How do you grip a protein surface where greasy and charged side chains lie side by side? This largely helical site on the core-binding (CB) domain-containing protein from the Bacillus cereus group mixes aromatic and aliphatic residues with aspartates, glutamines and lysines. A binder has to cover the nonpolar parts without stranding the polar ones.

The target sequence: MKLIESFVTYLMAEEKQKNTVYNYKLAIQEYASWFIDIFDKEPTALYSQNVKDYLQYLQFVKKRSAKTINVKLASLQKYNEFLIVMGVQNELVISKNMKKKIQQDYASPAQFSEKRYINFYKPL

The starting minibinder, 64 residues long: MSIEDLSIEEAAERFVTMEIELKGKGSAEYRRYKREFASFLKQLSEEDYKRFARALRKYREKLQ

Modelled complex:
């Protein structure tokens, strides 16, 4: 049984809006594609370290906005709940601290502007 | 030797080593490590990122 198709069925049973279901599906497909690129296999259970690595990829490599990253994190949290319902894993590995960290990193536009960055690379 | 003088695989090994050494610390050293890691990621092409991420995974698995 394909887990993503079961996830869509699960979402439709919980969620009424087709656009929301579609966006969650796309978010999980994107995570799966990233995971396959790195691990050469389909993801099954979610692990905290893999989610953290994926968020760093979205933030620093893909340079996605905080809003976009938080939408994807919400989708992963819903998927985690689904996996627990399906008996694939027993624990939530998505934490409130992951969402807070993304918002804190983006809270000051000055960190992403021309303001002086603290130089810790090589003291002279 | 600085990060910029290393191959992608050498950089991944160094970052995993630092990750292990600084694990659980909320210190200035840990925050500097995180900024260096973020800065390195920001510079990578998609192809180089895949090499780096695969190397990180391999070194993490070996050093467990």
């Amino acid at each position: 049984m394909k887990l993503i198709e079961s996830f869509v069925t699960y979402l439709m049973a919980e969620e009424k809006q087709k656009n929301t279901v579609y966006n969650y599906k796309l978010a999980i497909q994107e995570y799966a594609s990233w995971f396959i690129d790195i691990f050469d296999k389909e993801p099954t259970a979610l692990y905290s370290q893999n989610v953290k690595d994926y968020l760093q990829y979205l933030q620093f490599v893909k340079k996605r906005s905080a809003k976009t990253i938080n939408v994807k994190l919400a989708s992963l949290q819903k998927y985690n709940e689904f996996l627990i319902v399906m008996g694939v894993q027993n624990e939530l590995v998505i934490s409130k601290n992951m969402k807070k960290k993304i918002q804190q990193d983006y809270a000051s536009p000055a960190q992403f502007s021309e303001k002086r960055y603290i130089n810790f690379y090589k003291p002279l | 030797m600085s990060i910029e003088d290393l191959s992608i695989e050498e950089a991944a090994e160094r970052f995993v080593t630092m990750e292990i050494e600084l694990k659980g610390k909320g210190s200035a050293e840990y925050r500097r490590y995180k900024r260096e890691f973020a800065s390195f990621l920001k510079q990578l092409s998609e192809e180089d990122y895949k090499r780096f991420a695969r190397a990180l995974r391999k070194y993490r698995e070996k050093l467990q």

Every structure and binding effect described here is computed, not measured. In the starting model, the binder's second helix lies against target Q56, F60 and V61, while its third reaches target W34, D37, I38, F39, D53 and Y57. Each design alters the running best, initially this starting sequence, and changes always refer to binder residues.

## Design 1: A53F

Binder A53, in the third helix, rests its methyl group on target I38. For binding to the target, is the A53F variant an upgrade or a downgrade?

A large predicted downgrade. No reliable bound arrangement emerges, so there are no new contacts to read. With its present neighbors, a phenyl ring may lack room.

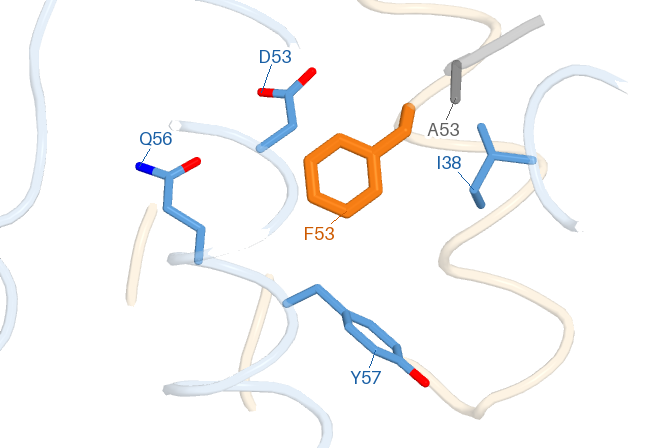
A53F beside target I38, D53, Q56 and Y57, with the old side chain gray, the new one orange and target residues blue. In every panel, a dashed line is a polar contact in that particular model; the text follows the consensus of the predictions, so the two can differ.

## Design 2: K42Q/A53L

Binder K42, in the second helix, lies against target F60 and makes a backbone hydrogen bond with target K63. Binder A53 touches target I38. Is K42Q/A53L a stronger binder?

No, it is predicted to be much weaker, and its placement becomes uncertain. Leucine may crowd this spot as phenylalanine seemed to, though K42Q could share the blame.

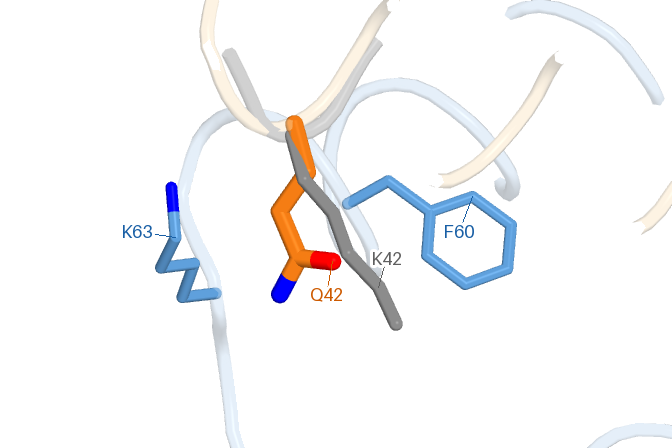
K42Q near target F60 and K63, with the variant superimposed on the earlier pose.

## Design 3: F37K

In the second helix, binder F37 leans on target Q56. Does F37K reduce the binder's affinity for the target?

No, predicted affinity increases. The binder shifts, and lysine keeps the contact with target Q56 while adding a hydrogen bond to it. An amide probably favors a partner that offers both a carbon chain and a hydrogen bond donor. F37K joins the running best.

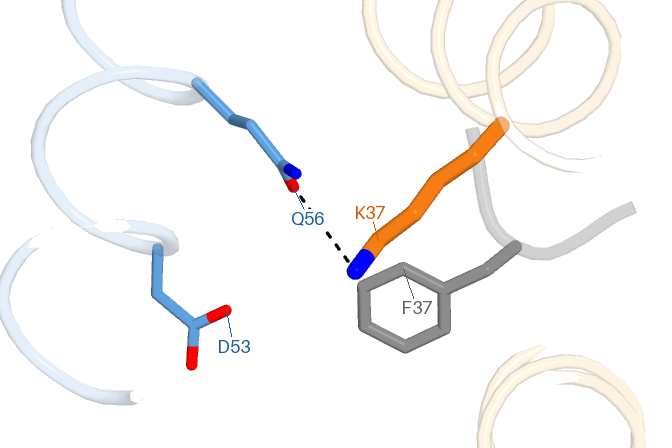
F37K with target D53 and Q56.

## Design 4: A53F

With K37 now in the binder, its A53 still sits against target I38. Is A53F an upgrade or a downgrade here?

A steep downgrade in the prediction, with no dependable docking. The new lysine evidently does not relieve whatever obstructs the ring.

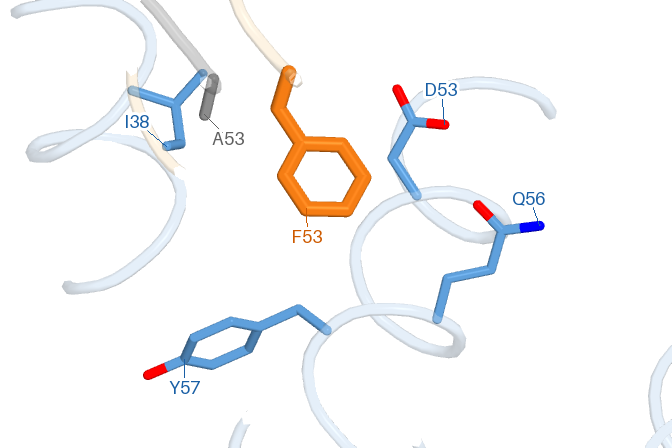
A53F among target I38, D53, Q56 and Y57.

## Design 5: S7T/A53F

Binder S7 lies in a loop without lasting target contact, while binder A53 meets target I38. Is S7T/A53F a stronger binder?

No, it is expected to bind far more weakly, and the model cannot place it with confidence. A53F alone did the same, so there is no need to blame the threonine.

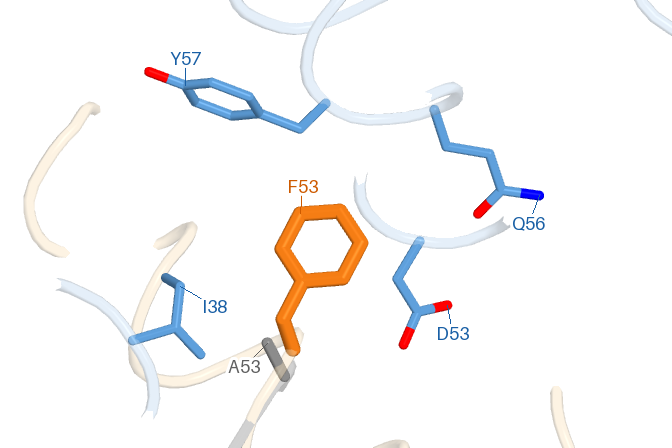
The A53F change of this pair, with target I38, D53, Q56 and Y57.

## Design 6: M18W/R57W

Binder M18, in the first helix, has no regular target partner. Binder R57, in the third, hydrogen bonds to the backbone of target I38 and touches target F39. Does M18W/R57W reduce affinity?

No, computed affinity seems steady. In a shifted pose, binder W18 reaches target F120, and binder W57 covers target F39, Q49, N50 and D53, hydrogen bonding to the last. Binder K34 also leaves the like charge of target K101. These apparent gains may only offset the lost backbone bond, and neither change is kept.

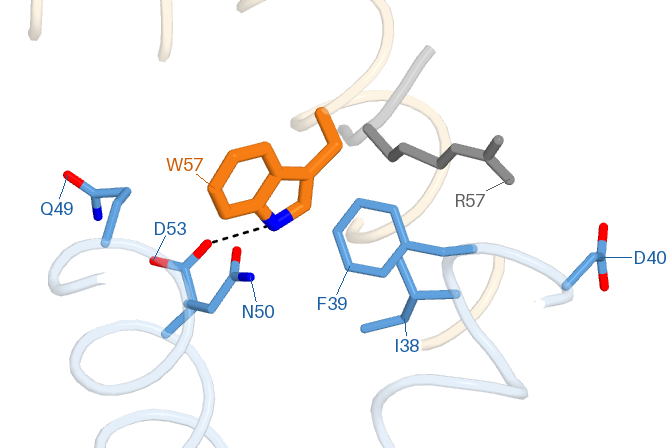
R57W with target I38, F39, D40, Q49, N50 and D53.

## Design 7: Y33I/R60N

Binder Y33, in the second helix, makes no persistent target contact. Binder R60, in the third, lies along target Q49 and forms a salt bridge with target D53. Is Y33I/R60N an upgrade or a downgrade?

A large modelled downgrade. Neither new residue engages the target, and the binder moves, losing its K37 hydrogen bond to target Q56 and its L41 contact with target V61. The missing salt bridge is the likelier cause, though this pair cannot establish that.

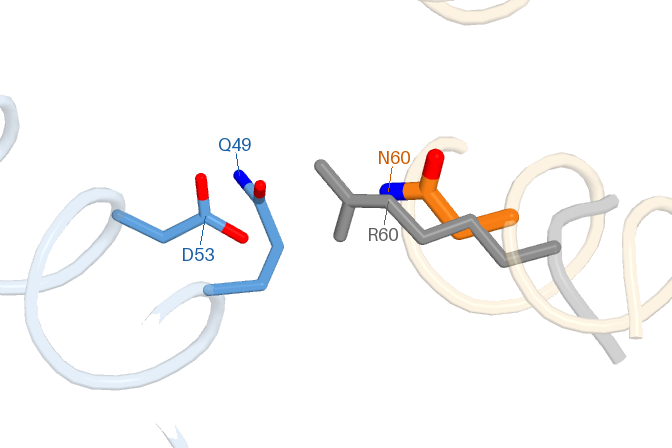
R60N with target Q49 and D53.

## Design 8: R54Y

From the third helix, binder R54 hydrogen bonds to the backbone of target D37, touches target I38 and pairs with the charge of target D40. Is R54Y a stronger binder?

No, predicted binding is much weaker. Tyrosine only grazes target I38, and as the pose changes, binder R57 loses its bond to that residue's backbone. A rigid, neutral ring probably cannot reproduce arginine's flexible reach toward these oxygens.

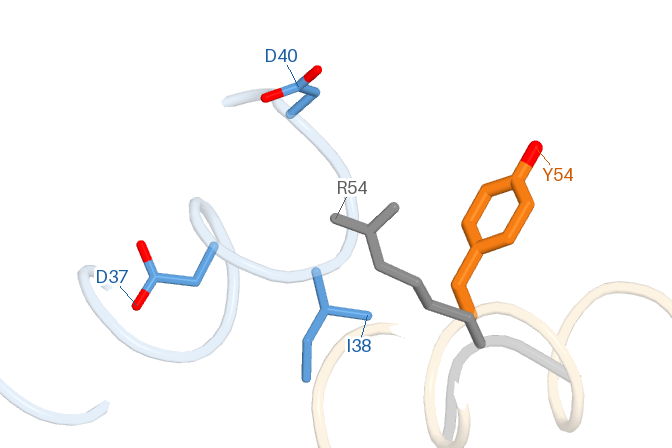
R54Y with target D37, I38 and D40.

## Design 9: K37Y/Y49M

Binder K37 touches and hydrogen bonds to target Q56. Binder Y49, in the third helix, hydrogen bonds to target W34 and nestles against target Y57 and V61. Does K37Y/Y49M reduce affinity?

Yes, computed affinity falls sharply, and no trustworthy complex appears. Methionine lacks tyrosine's ring and hydroxyl, which may matter when nothing replaces their contacts, but either change could be responsible.

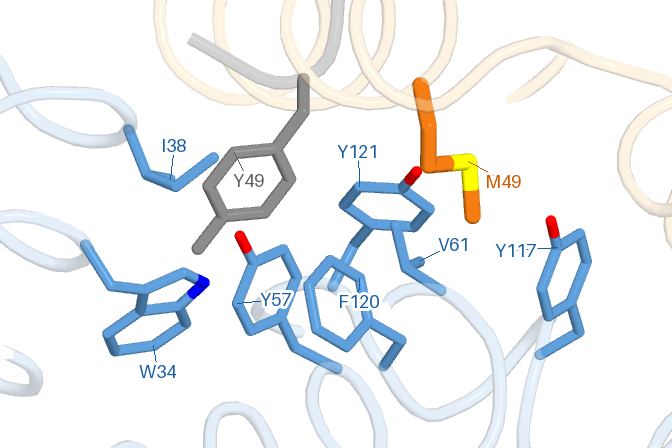
Y49M with nearby target residues, including W34, I38, Y57 and V61.

## Design 10: K42R/E46K

Binder K42 rests on target F60. Binder E46, early in the third helix, hydrogen bonds to target Y57 and forms a salt bridge with target K62. Is K42R/E46K an upgrade or a downgrade?

A predicted downgrade. The pose moves, with binder R42 still on target F60 but binder K46 holding nothing steadily. Reversing a charge beside a target lysine is the more plausible cost, although it is not tested alone.

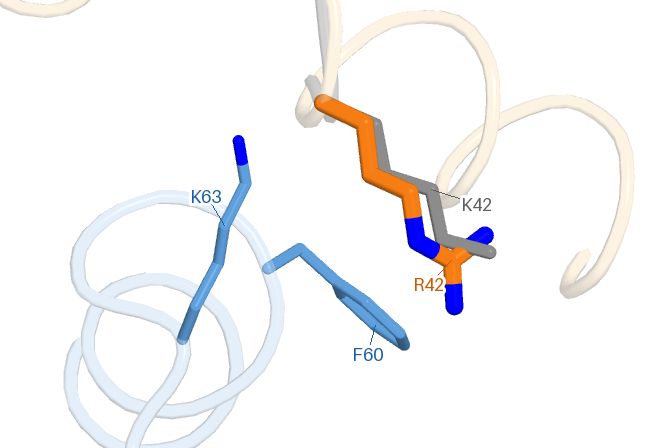
K42R with target F60 and K63.

## Design 11: R60N

Binder R60 contacts target Q49 and pairs with target D53. Is R60N, on its own, a stronger binder?

No, it is modelled as far weaker. Asparagine finds no stable partner, and the repositioned binder loses its K37 hydrogen bond to target Q56. This change suffices for a loss like that of design 7, probably because a short, neutral amide cannot replace the salt bridge.

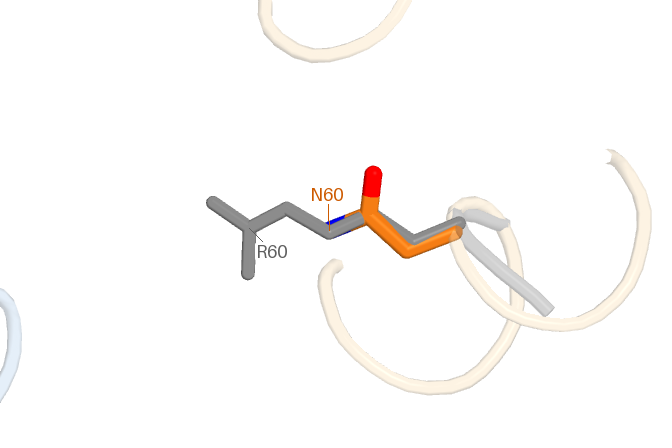
R60N, with the old binder superimposed on the new pose.

## Design 12: M1Q/Y49I

Binder M1, at the chain's tip, has no consistent target contact. Binder Y49 bonds to target W34 and lies against target Y57 and V61. Does M1Q/Y49I reduce affinity?

Yes, expected affinity drops greatly, leaving the binding arrangement unresolved. Y49I is the likelier cause, since isoleucine offers neither tyrosine's reach nor its hydrogen bond, and no nearby change compensates.

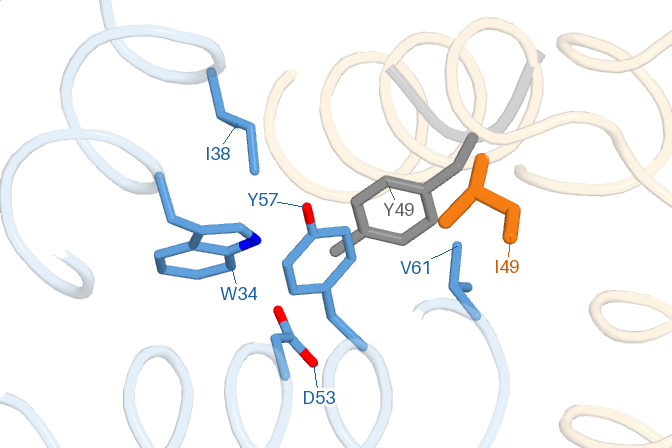
Y49I near target W34, I38, D53, Y57 and V61, with the variant overlaid on the earlier pose.

## Design 13: R14Y

In the first helix, binder R14 touches target Y121. Is R14Y an upgrade or a downgrade?

Neither; the prediction is a sideways move. Tyrosine hydrogen bonds to target R116 and meets target I118, while a shift brings binder M1 and I3 onto the target around I118 and F120. The extra contacts bring no evident benefit, and the running best stands.

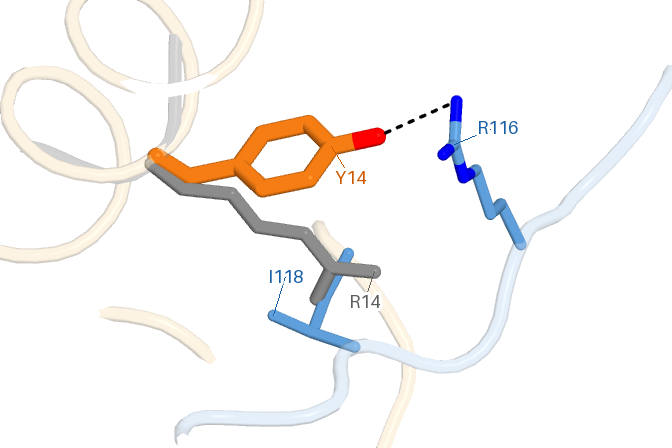
R14Y with target R116 and I118, the old binder overlaid on the new pose.

## Design 14: Y49G/A53F

Binder Y49 hydrogen bonds to target W34 and contacts target Y57 and V61. One helical turn away, binder A53 touches target I38. Is Y49G/A53F a stronger binder?

Yes, it is predicted to be stronger. Glycine only brushes target Y57 and V61, but phenylalanine settles among target W34, I38, D53, Q56 and Y57. The pose adjusts, bringing binder K50 against target Y57, while binder R54 gives up its salt bridge to target D40.

A53F was very costly with tyrosine at position 49, so the two rings probably compete for space. Glycine seems to make room, and phenylalanine in turn to fill the vacancy, though Y49G is not tested alone. Both changes join the running best.

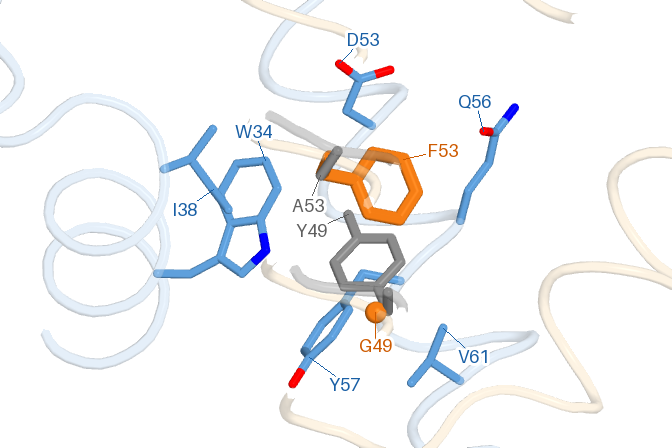
Y49G/A53F with target W34, I38, D53, Q56, Y57 and V61.

## Design 15: A55G

Binder A55 sits in the third helix without a steady target partner. Does A55G reduce affinity?

No, predicted affinity holds about level. Glycine makes no lasting contact either. As the binder shifts, its R57 gains a salt bridge to target D40 and its E46 loses a backbone hydrogen bond with target Y57, perhaps an even trade. Alanine stays.

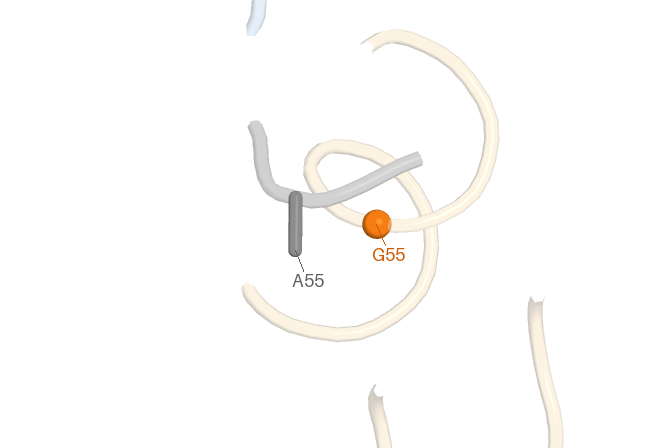
A55G in the binder.

## Design 16: E10Q/Y59M

Binder E10 and Y59, in the first and third helices, have no sustained contact with the target. Is E10Q/Y59M an upgrade or a downgrade?

Neither; modelled binding is about the same. The pose moves, but both replacements stay out of the interface, which probably explains the indifference. Neither is carried forward.

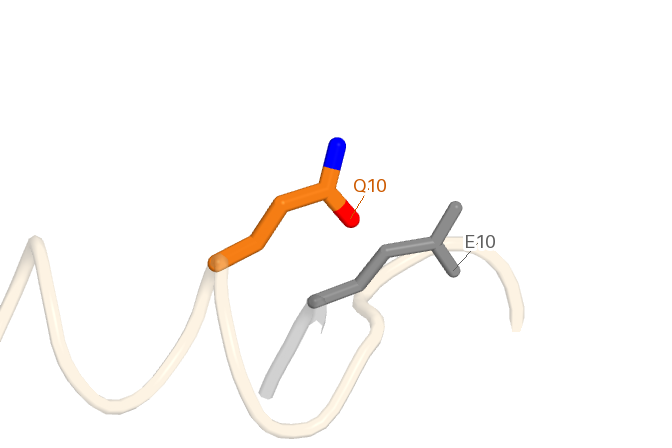
E10Q in the binder.

## Design 17: R32F

Binder R32, in the second helix, leans against target Y121. Is R32F a stronger binder?

No, it is expected to bind about as well. Phenylalanine meets target F112 and Y117, and the altered pose sets binder I3, R14 and F15 against target Y121, L124 and F120, respectively. Contact with this end of the target again seems to add little, and the change is dropped.

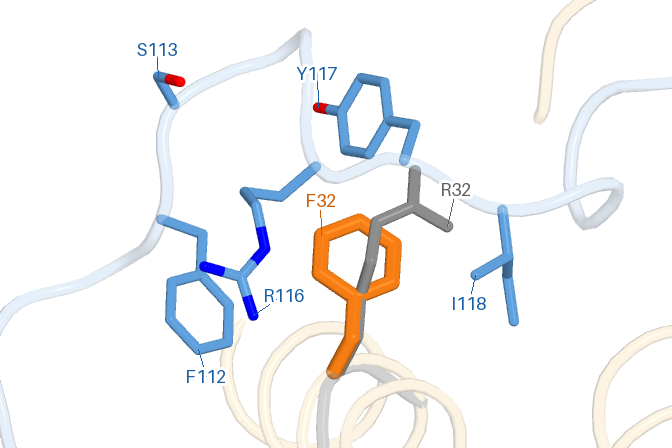
R32F near target F112, R116, Y117 and I118, with the old binder placed on the new pose.

## Design 18: K37Y/R54K

Binder K37 hydrogen bonds to target Q56. Binder R54 bonds to the backbone of target D37 and touches target I38. Does K37Y/R54K reduce affinity?

Yes, computed affinity decreases. Tyrosine touches and still bonds to target Q56. Lysine keeps target I38 and pairs with target D40, but lacks the backbone bond. The binder also moves, drawing its F53 away from target W34 and I38. That looser seating may explain the loss, which cannot be assigned to either change alone.

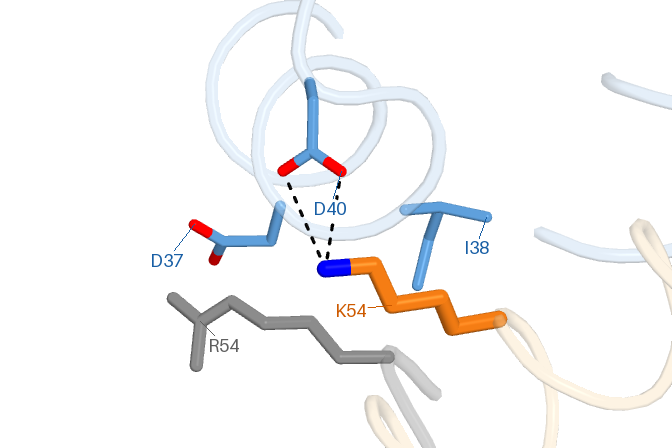
R54K with target D37, I38 and D40.

## Design 19: R32A

Binder R32 still lies against target Y121. Is R32A an upgrade or a downgrade?

Neither; it is a sideways move in the model. Alanine loses the contact, and a shift separates binder K34 from the like charge of target K101. Since arginine, phenylalanine and alanine fare alike, this position probably contributes little. The running best is unchanged.

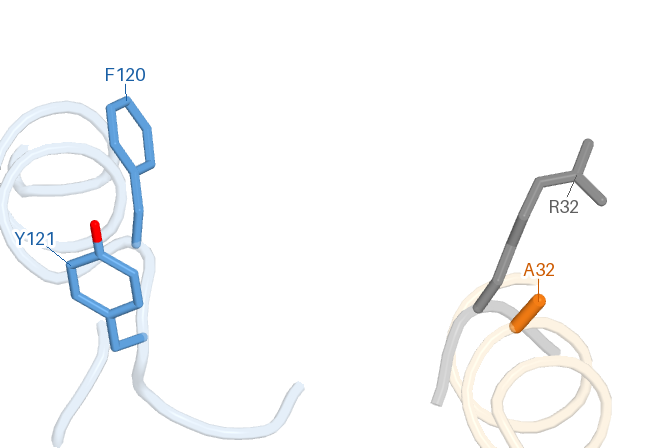
R32A with target F120 and Y121.

## What the target asks of a binder

The best design overall is design 14, which carries F37K/Y49G/A53F. It is predicted to bind far better than the start, with a confidently modelled interface.

Its sequence: MSIEDLSIEEAAERFVTMEIELKGKGSAEYRRYKREKASFLKQLSEEDGKRFFRALRKYREKLQ

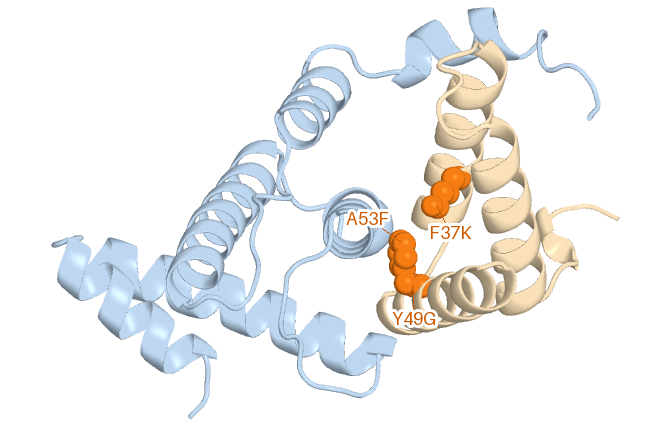
The whole final complex, with the target pale blue, the binder pale orange and side chains that differ from the start as orange spheres.

The predictions favor one aromatic ring from the binder's third helix against target W34 and Y57. Phenylalanine at binder position 53 with glycine at 49 does best. Avoid enlarging 53 while tyrosine occupies 49, and be wary of removing that tyrosine with no ring to take over.

Around this center, they favor long, positive side chains on the binder: arginine at 60 for target D53, arginine at 54 for the backbone of target D37, and lysine at 37 for target Q56. Avoid asparagine at 60 and tyrosine at 54. Glutamate at binder position 46, near target K62, also seems worth keeping, on less direct evidence. Binder A38, L41 and K42 cover target F60, binder K50 pairs with target D37, and binder R57 holds target I38 and F39, though none is tested individually. Extra contacts with the target's C-terminal stretch bring no predicted gain, so the models favor a well-seated central ring with its polar neighbors intact over a wider footprint.